# A nanobody against a putative Asgard adenylate kinase

The starting design was a nanobody (VHH) of 119 residues, modelled against a putative adenylate kinase from the Asgard group. All structures were generated by models, and all effects on binding were predicted from them rather than measured. Numbering runs sequentially along each chain, not by an antibody scheme.

Target sequence: MQGKKLVILISGTPGTGKTTVADILKDKFSALSINLTDVAIANDFILESDAQRQTKVANLEKLIPYMENLISSHSNNIVIEGHYADVIPDSLISVFIILRTEPHILKQRLIKKQFPPQKVQENLQSEILGACTSAALDNHDRNKIYEVDTSTASLEEIIEKTLILIEERPPSNVGRINWMQKLEDNELLKYF

Starting nanobody: EVQLQESGGGLVQAGGSLRLSCAASGRTFSLLNVGWFRQAPGKEREFVAEITAFGGNTYYADSVKGRFTISRDNAKNTVYLQMNSLKPEDTAVYYCAAYYSGYDIYVYWGQGTQVTVSS

This is the structural model for those sequences.
């Protein structure tokens, strides 16, 4: 029996390294690489935008069937990256990788990327509370979900760990990265 | 899975008031920015108001400023839209929508509730 295709989701707060990891996994698995927001924009699945908040509106009634068809019709491996990748139905995916980054390191990356201060704070709060992991647990089988810490490890180490998770499927480590537990109370107050 | 359900719509005379509610399921409500949109017949869906997950900051479309107030009750997993001084132009289906703070894209939607303002 031929091996089945892999459908790999990658999510994480902006600044955790999603695109970099997705690009390398694309090459390693000879996969079609998809950025979920780019697909939504290219197919006019973005409705109105709120200029005050710079917030987009995704038409999930069109986006999800489009992704179902794309995944079902593609014969080779697929890597889908996006911070809201949890909206992809669980029945269509093989494994879901959540990238996590320590808040003080994430802050420096977001400032370097020139995010507005309000957006920096919102992203840090989301990472501290584990929003991407919570969203994944709400929508996906916990045994498909793995967290990878991208804070200080080299890119080579991050990819090696990620490949082991994808290929060997050890018992899931979801929930092991808990920034609330690691931060002192006075440091938590800075972010909230 | 996050599911949103609106209630409180109905028929009201111009100058009157209504309060819409948006009840959210799931354990992640405190992480969600929640907004209201509306769509009148033959028109595009438009932004009405948003309340943020952190800090409770509020934002309003110009057409409703001073008349509508958005608020949230995290203990009840509910967002409210208090609509005062209603005008016939406010007649629309009102939708609750949400997204995780920091994601900047509304991905969760309710089914909508009709508001009709008679002159």
């Amino acid at each position: 029996m031929q091996g089945k295709k892999l459908v790999i989701l990658i999510s994480g707060t902006p600044g955790t390294g999603k695109t970099t990891v997705a690009d390398i996994l694309k090459d390693k698995f000879s996969a079609l690489s998809i950025n979920l927001t780019d697909v939504a924009i290219a197919n006019d699945f973005i409705l109105e935008s709120d200029a005050q908040r710079q917030t987009k509106v995704a038409n999930l009634e069109k986006l999800i069937p489009y992704m179902e068809n794309l995944i079902s019709s593609h014969s080779n491996n697929i890597v889908i990256e996006g911070h809201y990748a949890d909206v992809i139905p669980d029945s269509l995916i093989s494994v879901f990788i959540i990238l996590r980054t320590e808040p003080h390191i994430l802050k420096q990356r977001l400032i370097k990327k020139q995010f507005p201060p309000q957006k920096v704070q919102e992203n840090l709060q989301s990472e501290i509370l584990g929003a991407c992991t919570s969203a994944a647990l709400d929508n996906h089988d916990r045994n498909k979900i793995y967290e990878v810490d991208t804070s200080t490890a080299s890119l080579e180490e991050i990819i090696e760990k990620t490949l082991i998770l994808i290929e060997e499927r050890p018992p899931s480590n979801v929930g092991r990265i808990n920034w609330m537990q690691k931060l002192e109370d006075n440091e938590l107050l800075k972010y909230f | 899975e996050v599911q949103l359900q609106e209630s409180g719509g109905g028929l009201v005379q111009a100058g009157g008031s209504l309060r819409l509610s948006c009840a959210a399921s799931g354990r992640t409500f405190s992480l969600l920015n929640v907004g209201w949109f509306r769509q009148a017949p033959g028109k595009e869906r438009e932004f009405v108001a948003e309340i943020t997950a952190f800090g409770g900051n509020t934002y309003y479309a110009d057409s409703v400023k001073g008349r509508f107030t958005i608020s949230r009750d995290n203990a009840k997993n509910t967002v409210y839209l208090q609509m005062n001084s209603l005008k016939p132009e406010d007649t629309a289906v009102y939708y609750c929508a949400a997204y995780y703070s920091g994601y900047d894209i509304y991905v969760y939607w309710g089914q909508g509730t009709q508001v009709t303002v008679s002159s």

CDR3 lay between a target strand (Thr55 to Ala58) and a surface formed by the target's His83, Tyr84 and helical residues from Glu122 to Ala135. The binder's Asp104 and Tyr106 made backbone hydrogen bonds with that strand, while framework residues Phe37 and Trp109 covered the target's Val57. CDR2 reached the target's Arg53 and Gln125, and CDR1 met its Leu129.

## 1. Thr52Ser/Tyr99Asp

The binder's Thr52, in CDR2, only grazed the target's Arg53, while Tyr99 in CDR3 lay against the target's Thr55 and hydrogen-bonded to it. The variant ranked far lower than the start and had no reliable pose. Trading an aromatic ring for a short, charged side chain seems the likelier cause, though the replacements were not separated.

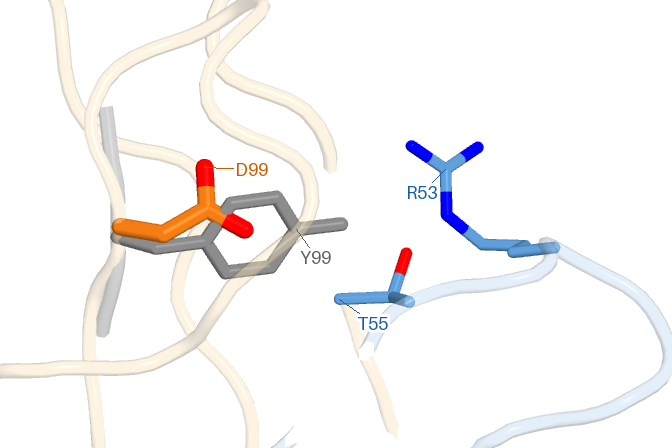
Tyr99Asp near the target's Arg53 and Thr55, with the old side chain gray, the new one orange and target residues blue. Dashes in these pictures mark polar contacts in a single prediction; the discussion ignores those that don't recur across predictions.

## 2. Leu31Ser/Tyr99Asp

The same Tyr99 replacement was paired with one at CDR1's Leu31, which rested on the target's Leu129 and Ala131. Again the ranking was far lower, with no dependable placement. The shared aspartate is the natural suspect, but serine also removed a nonpolar side chain from a nonpolar patch.

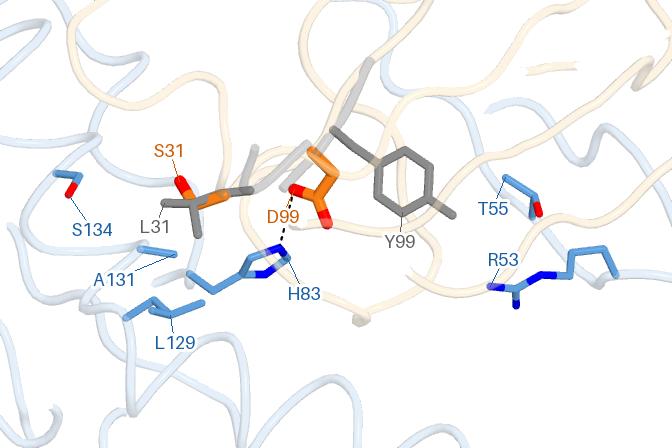
Leu31Ser/Tyr99Asp with target residues including Thr55, Leu129 and Ala131.

## 3. Ser101Asp

Ser101 in CDR3 made a backbone hydrogen bond with the target's Ser126. Aspartate ranked lower and left the pose uncertain. A negative charge may be unwelcome so near the target's Glu122.

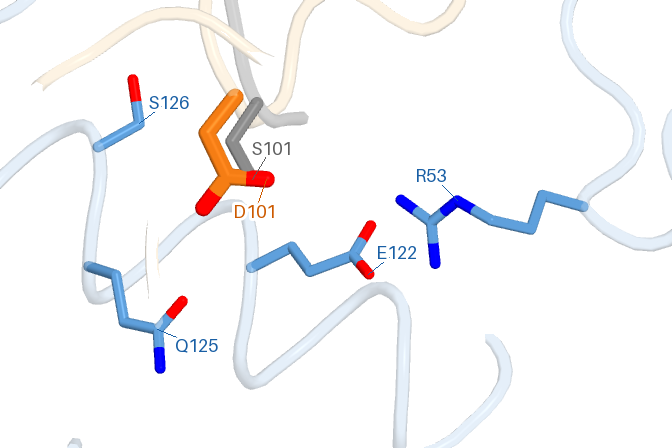
Ser101Asp beside the target's Glu122, Gln125 and Ser126.

## 4. Tyr103Phe

CDR3's Tyr103 contacted the target's His83, Tyr84 and Cys132, hydrogen-bonding to the backbones of His83 and Cys132. Its own backbone also bonded to His83. The ranking was essentially unchanged, and the replacement was not kept. Phenylalanine retained that last bond and still lay against His83 and Cys132, suggesting that the hydroxyl was dispensable.

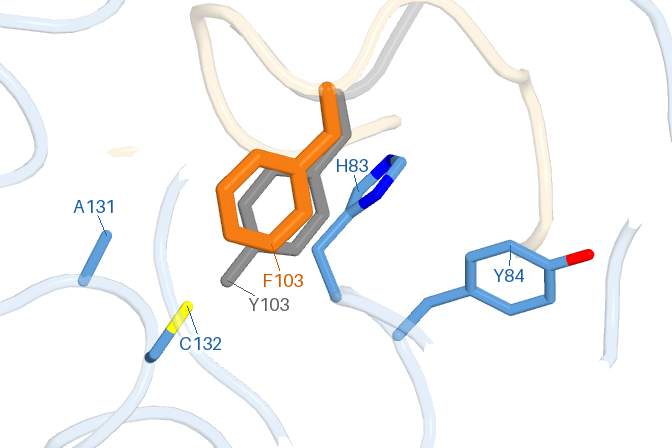
Tyr103Phe among the target's His83, Tyr84, Ala131 and Cys132.

## 5. Ser101Asn/Tyr106Val

Within CDR3, Ser101 bonded to the target's Ser126, and Tyr106 covered the target's Thr55 and Val57 while pairing with the backbones of Lys56 and Ala58. This variant ranked far lower and could not be placed with confidence. Valine may be too small to cover the strand, although asparagine could share the blame.

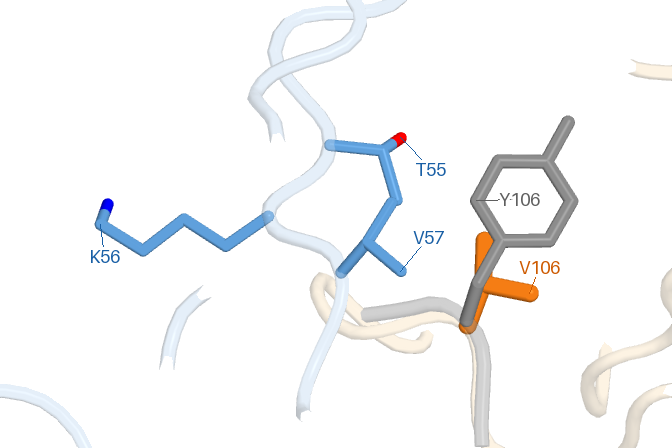
Tyr106Val along the target's Thr55, Lys56 and Val57.

## 6. Asp104Asn

Besides its backbone bond to the target's Lys56, the binder's Asp104 formed a salt bridge with Lys119 and sat near the like-charged Glu122. The variant ranked about level with the start and was set aside. Asparagine kept the backbone bond and hydrogen-bonded to Lys119. Relief from repulsion may have offset the lost salt bridge.

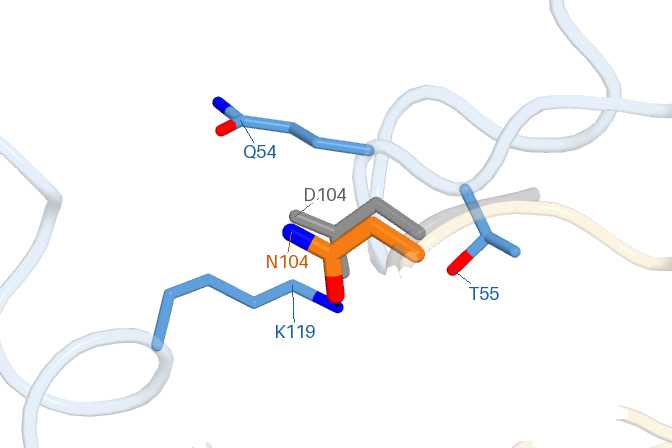
Asp104Asn with the target's Gln54, Thr55 and Lys119.

## 7. Phe54Arg

Phe54 in CDR2 nestled against the target's Gln125, Leu129 and Phe192. With arginine, the design ranked lower. Contact with Leu129 and Phe192 remained, but that with Gln125 was lost, and a charged group probably suited this largely nonpolar patch poorly.

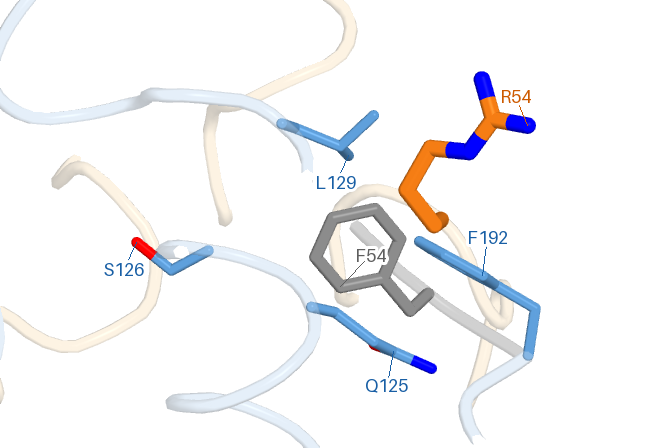
Phe54Arg near the target's Gln125, Leu129 and Phe192.

## 8. Tyr100Gly/Tyr103Phe

CDR3's Tyr100 lay over the target's Ala131 and Ala135, and Tyr103 sat against His83, Tyr84 and Cys132. The ranking hardly moved, so the start remained the best design so far.

Gly100 made no lasting contact, and the binder lost its salt bridge to Lys119. However, Phe103 reached the target's Thr13 and Pro14, the binder's Thr28 met Ala135, and new backbone hydrogen bonds formed. This rearrangement may have compensated for the missing ring.

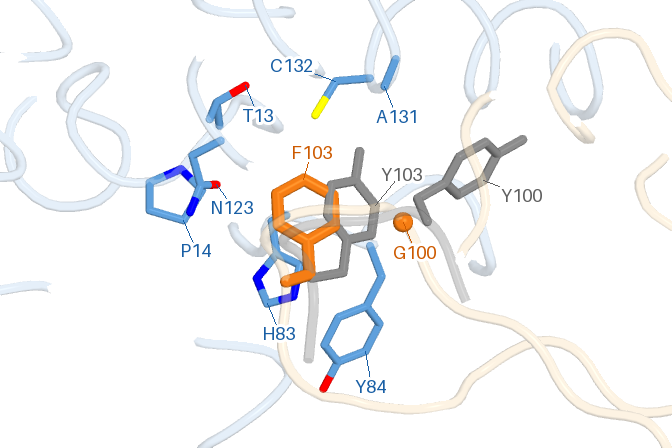
Tyr100Gly/Tyr103Phe with target residues including Thr13, Pro14, His83 and Ala131.

## 9. Glu50Tyr

The binder's Glu50, in CDR2, formed a salt bridge with the target's Arg53, although it also lay close to the target's Asp50. Tyrosine ranked far lower and yielded no trustworthy pose. Losing the charge pair, adding bulk, or both presumably outweighed any relief from repulsion.

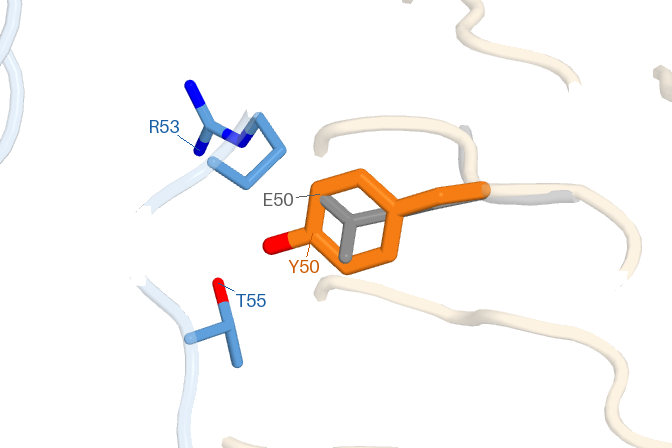
Glu50Tyr, laid onto the earlier design's pose, near the target's Arg53 and Thr55.

## 10. Phe54Val

This replacement returned to the CDR2 ring that touched the target's Gln125, Leu129 and Phe192. The variant ranked higher and became the best design so far. Valine kept Gln125 and Phe192 but no longer reached Leu129, and the binder's Tyr103 lost contact with Cys132. The contacts do not explain the gain, though a compact, uncharged side chain may fit more easily than phenylalanine or arginine.

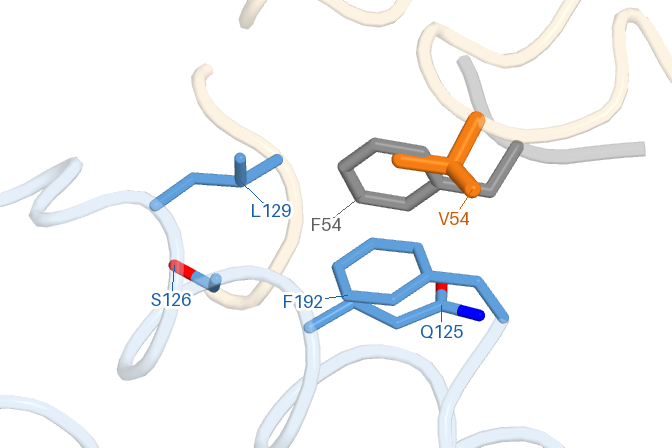
Phe54Val near the target's Gln125, Leu129 and Phe192.

## 11. Tyr103Phe/Asp104Gly

In the Val54 design, Tyr103 contacted the target's His83 and Tyr84 and hydrogen-bonded to His83 and Asp86. Asp104 still bonded to Lys56 and bridged to Lys119, close to Glu122. Together the replacements ranked higher, and both were carried forward.

Phe103 settled among the target's His83, Tyr84, Ala131 and Cys132, while Gly104 kept only the backbone bond to Lys56. Glycine may have removed repulsion and freed the loop to seat the ring. Tyr103Phe alone had been neutral, but on a different background, so neither replacement can take sole credit.

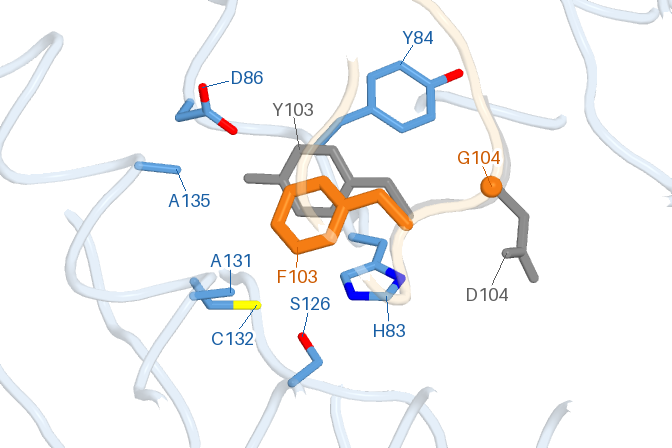
Tyr103Phe/Asp104Gly with target residues including His83, Tyr84, Ala131 and Cys132.

## 12. Tyr59Thr/Tyr99Leu

CDR2's Tyr59 leaned on the target's Gln52 and Arg53 and hydrogen-bonded to Gln118, while CDR3's Tyr99 rested on Thr55. The pair ranked far lower than the best design so far, with no convincing pose. Both replacements removed rings from the same stretch of the target, and either loss could be responsible.

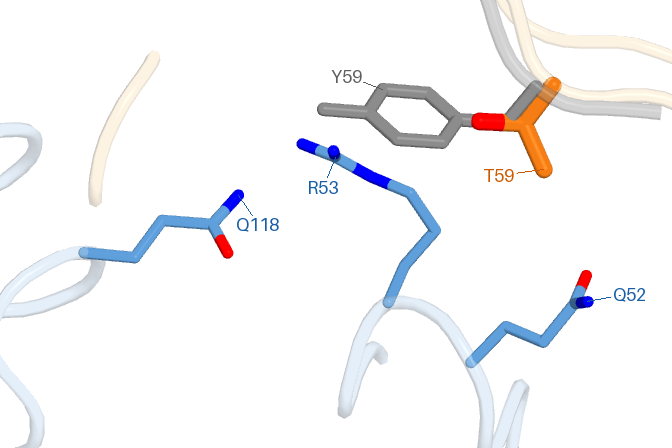
Tyr59Thr beside the target's Gln52, Arg53 and Gln118.

## 13. Tyr99Lys/Gly102Ala

In CDR3, Tyr99 contacted the target's Thr55, and Gly102 lightly brushed His83, Glu122, Asn123 and Ser126. A far lower ranking followed, and the binding position was unresolved. Lysine would bring positive charge near the target's Arg53, and alanine might crowd a tight spot. Their effects were not isolated.

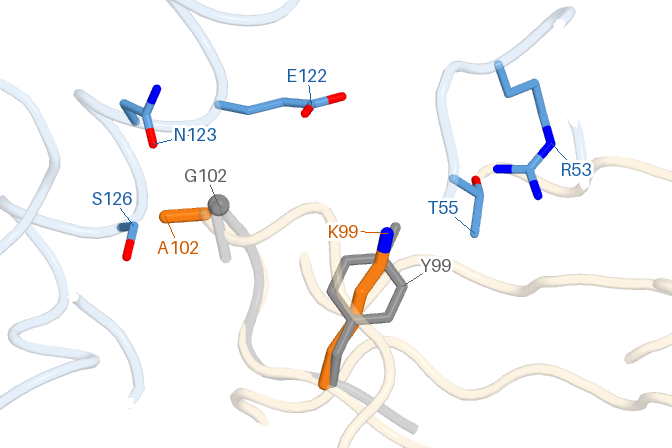
Tyr99Lys/Gly102Ala with target residues including Arg53, Thr55, Asn123 and Ser126.

## 14. Tyr100His

The binder's Tyr100 covered the target's Ala131 and Ala135. Histidine ranked far lower. It touched only Ala135, and the binder's Glu1 and Val2 lost their backbone bonds to the target's Asp138, although Thr28 gained a bond there.

A smaller, more polar ring may suit the alanines poorly. Size alone is an incomplete explanation, since glycine was tolerated in variant 8, where the background differed and the contacts rearranged.

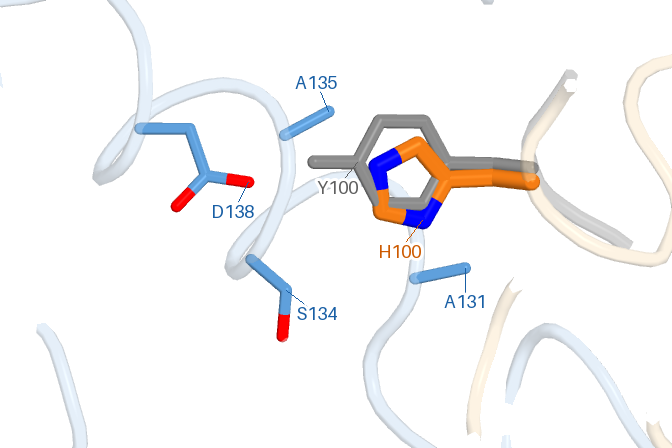
Tyr100His over the target's Ala131, Ser134, Ala135 and Asp138.

## 15. Gly104Leu/Tyr106Thr

Both CDR3 residues paired with the backbone of the target strand, and Tyr106 also covered its Thr55 and Val57. This combination ranked far lower and lacked a reliable pose. As in variant 5, a small branched residue displaced the Tyr106 ring, which may be the common problem. Leucine could also have constrained the loop.

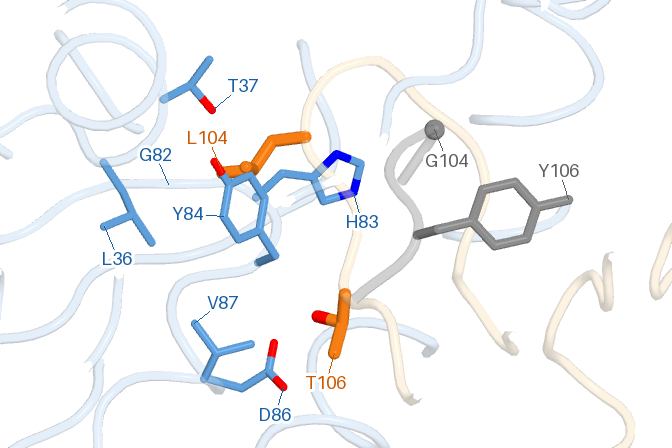
Gly104Leu/Tyr106Thr, laid onto the earlier design's pose, with target residues including His83, Tyr84 and Val87.

## 16. Ser101Leu

The binder's Ser101 still made just its backbone bond to the target's Ser126. Leucine ranked higher, giving a new best design so far. It preserved that bond and added side-chain contact with Gln125 and Ser126, while the neighboring Tyr100 gained contact with the target's Ser134. Leucine probably filled space along the helix without the charge that aspartate had brought.

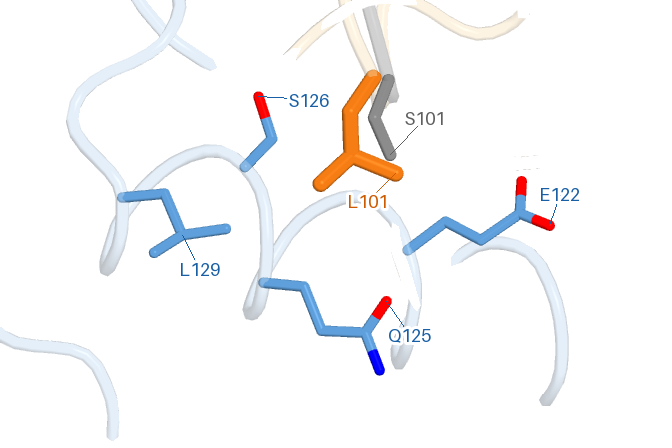
Ser101Leu beside the target's Glu122, Gln125, Ser126 and Leu129.

## 17. Tyr59Trp

CDR2's Tyr59 now lay against the target's Gln52 and Arg53. Tryptophan made no real difference to the ranking and was not adopted. It touched the same residues, so the larger ring apparently added nothing useful.

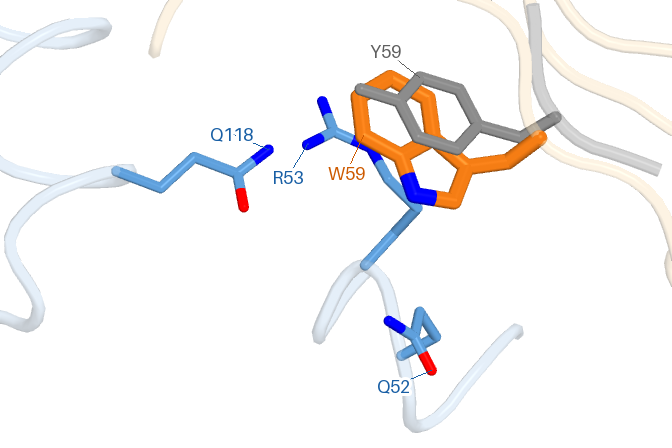
Tyr59Trp beside the target's Gln52, Arg53 and Gln118.

## The resulting design

Variant 16 was the best overall, carrying Phe54Val/Ser101Leu/Tyr103Phe/Asp104Gly. It ranked far higher than the start, and its interface was predicted with confidence.

Final nanobody: EVQLQESGGGLVQAGGSLRLSCAASGRTFSLLNVGWFRQAPGKEREFVAEITAVGGNTYYADSVKGRFTISRDNAKNTVYLQMNSLKPEDTAVYYCAAYYLGFGIYVYWGQGTQVTVSS

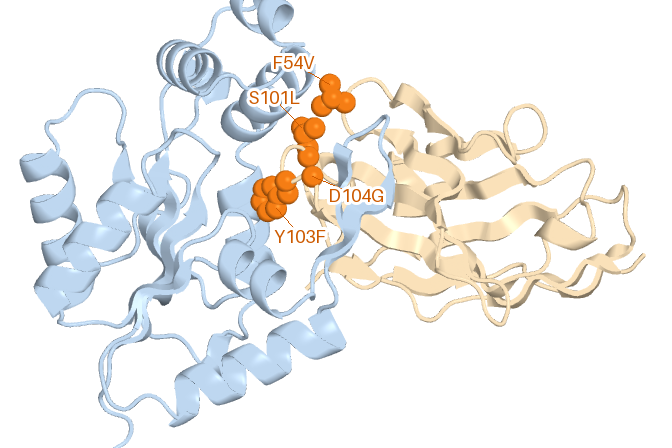
The final complex, with the target pale blue, the binder pale orange and side chains that differ from the start as orange spheres.

## What this target wants from a binder

The predictions favor a CDR3 that pairs with the backbone of the target's Lys56 and Ala58 through binder positions 104 and 106. Around it, they favor largely nonpolar contacts: leucine at 101 against the target's Gln125 and Ser126, tyrosine at 100 over Ala131 and Ala135, and phenylalanine at 103 by His83, Tyr84 and Cys132, together with glycine at 104.

In CDR2, the predictions favor glutamate at 50 opposite the target's Arg53 and a compact nonpolar residue at 54 by Phe192. Tyrosine and tryptophan served equally at 59.

The binder's Tyr99 and Tyr106 appear worth keeping over the target strand. Every variant that replaced either ranked far lower, though each also carried a second replacement. The single replacements that the predictions advise against are tyrosine at 50, arginine at 54, histidine at 100 and aspartate at 101.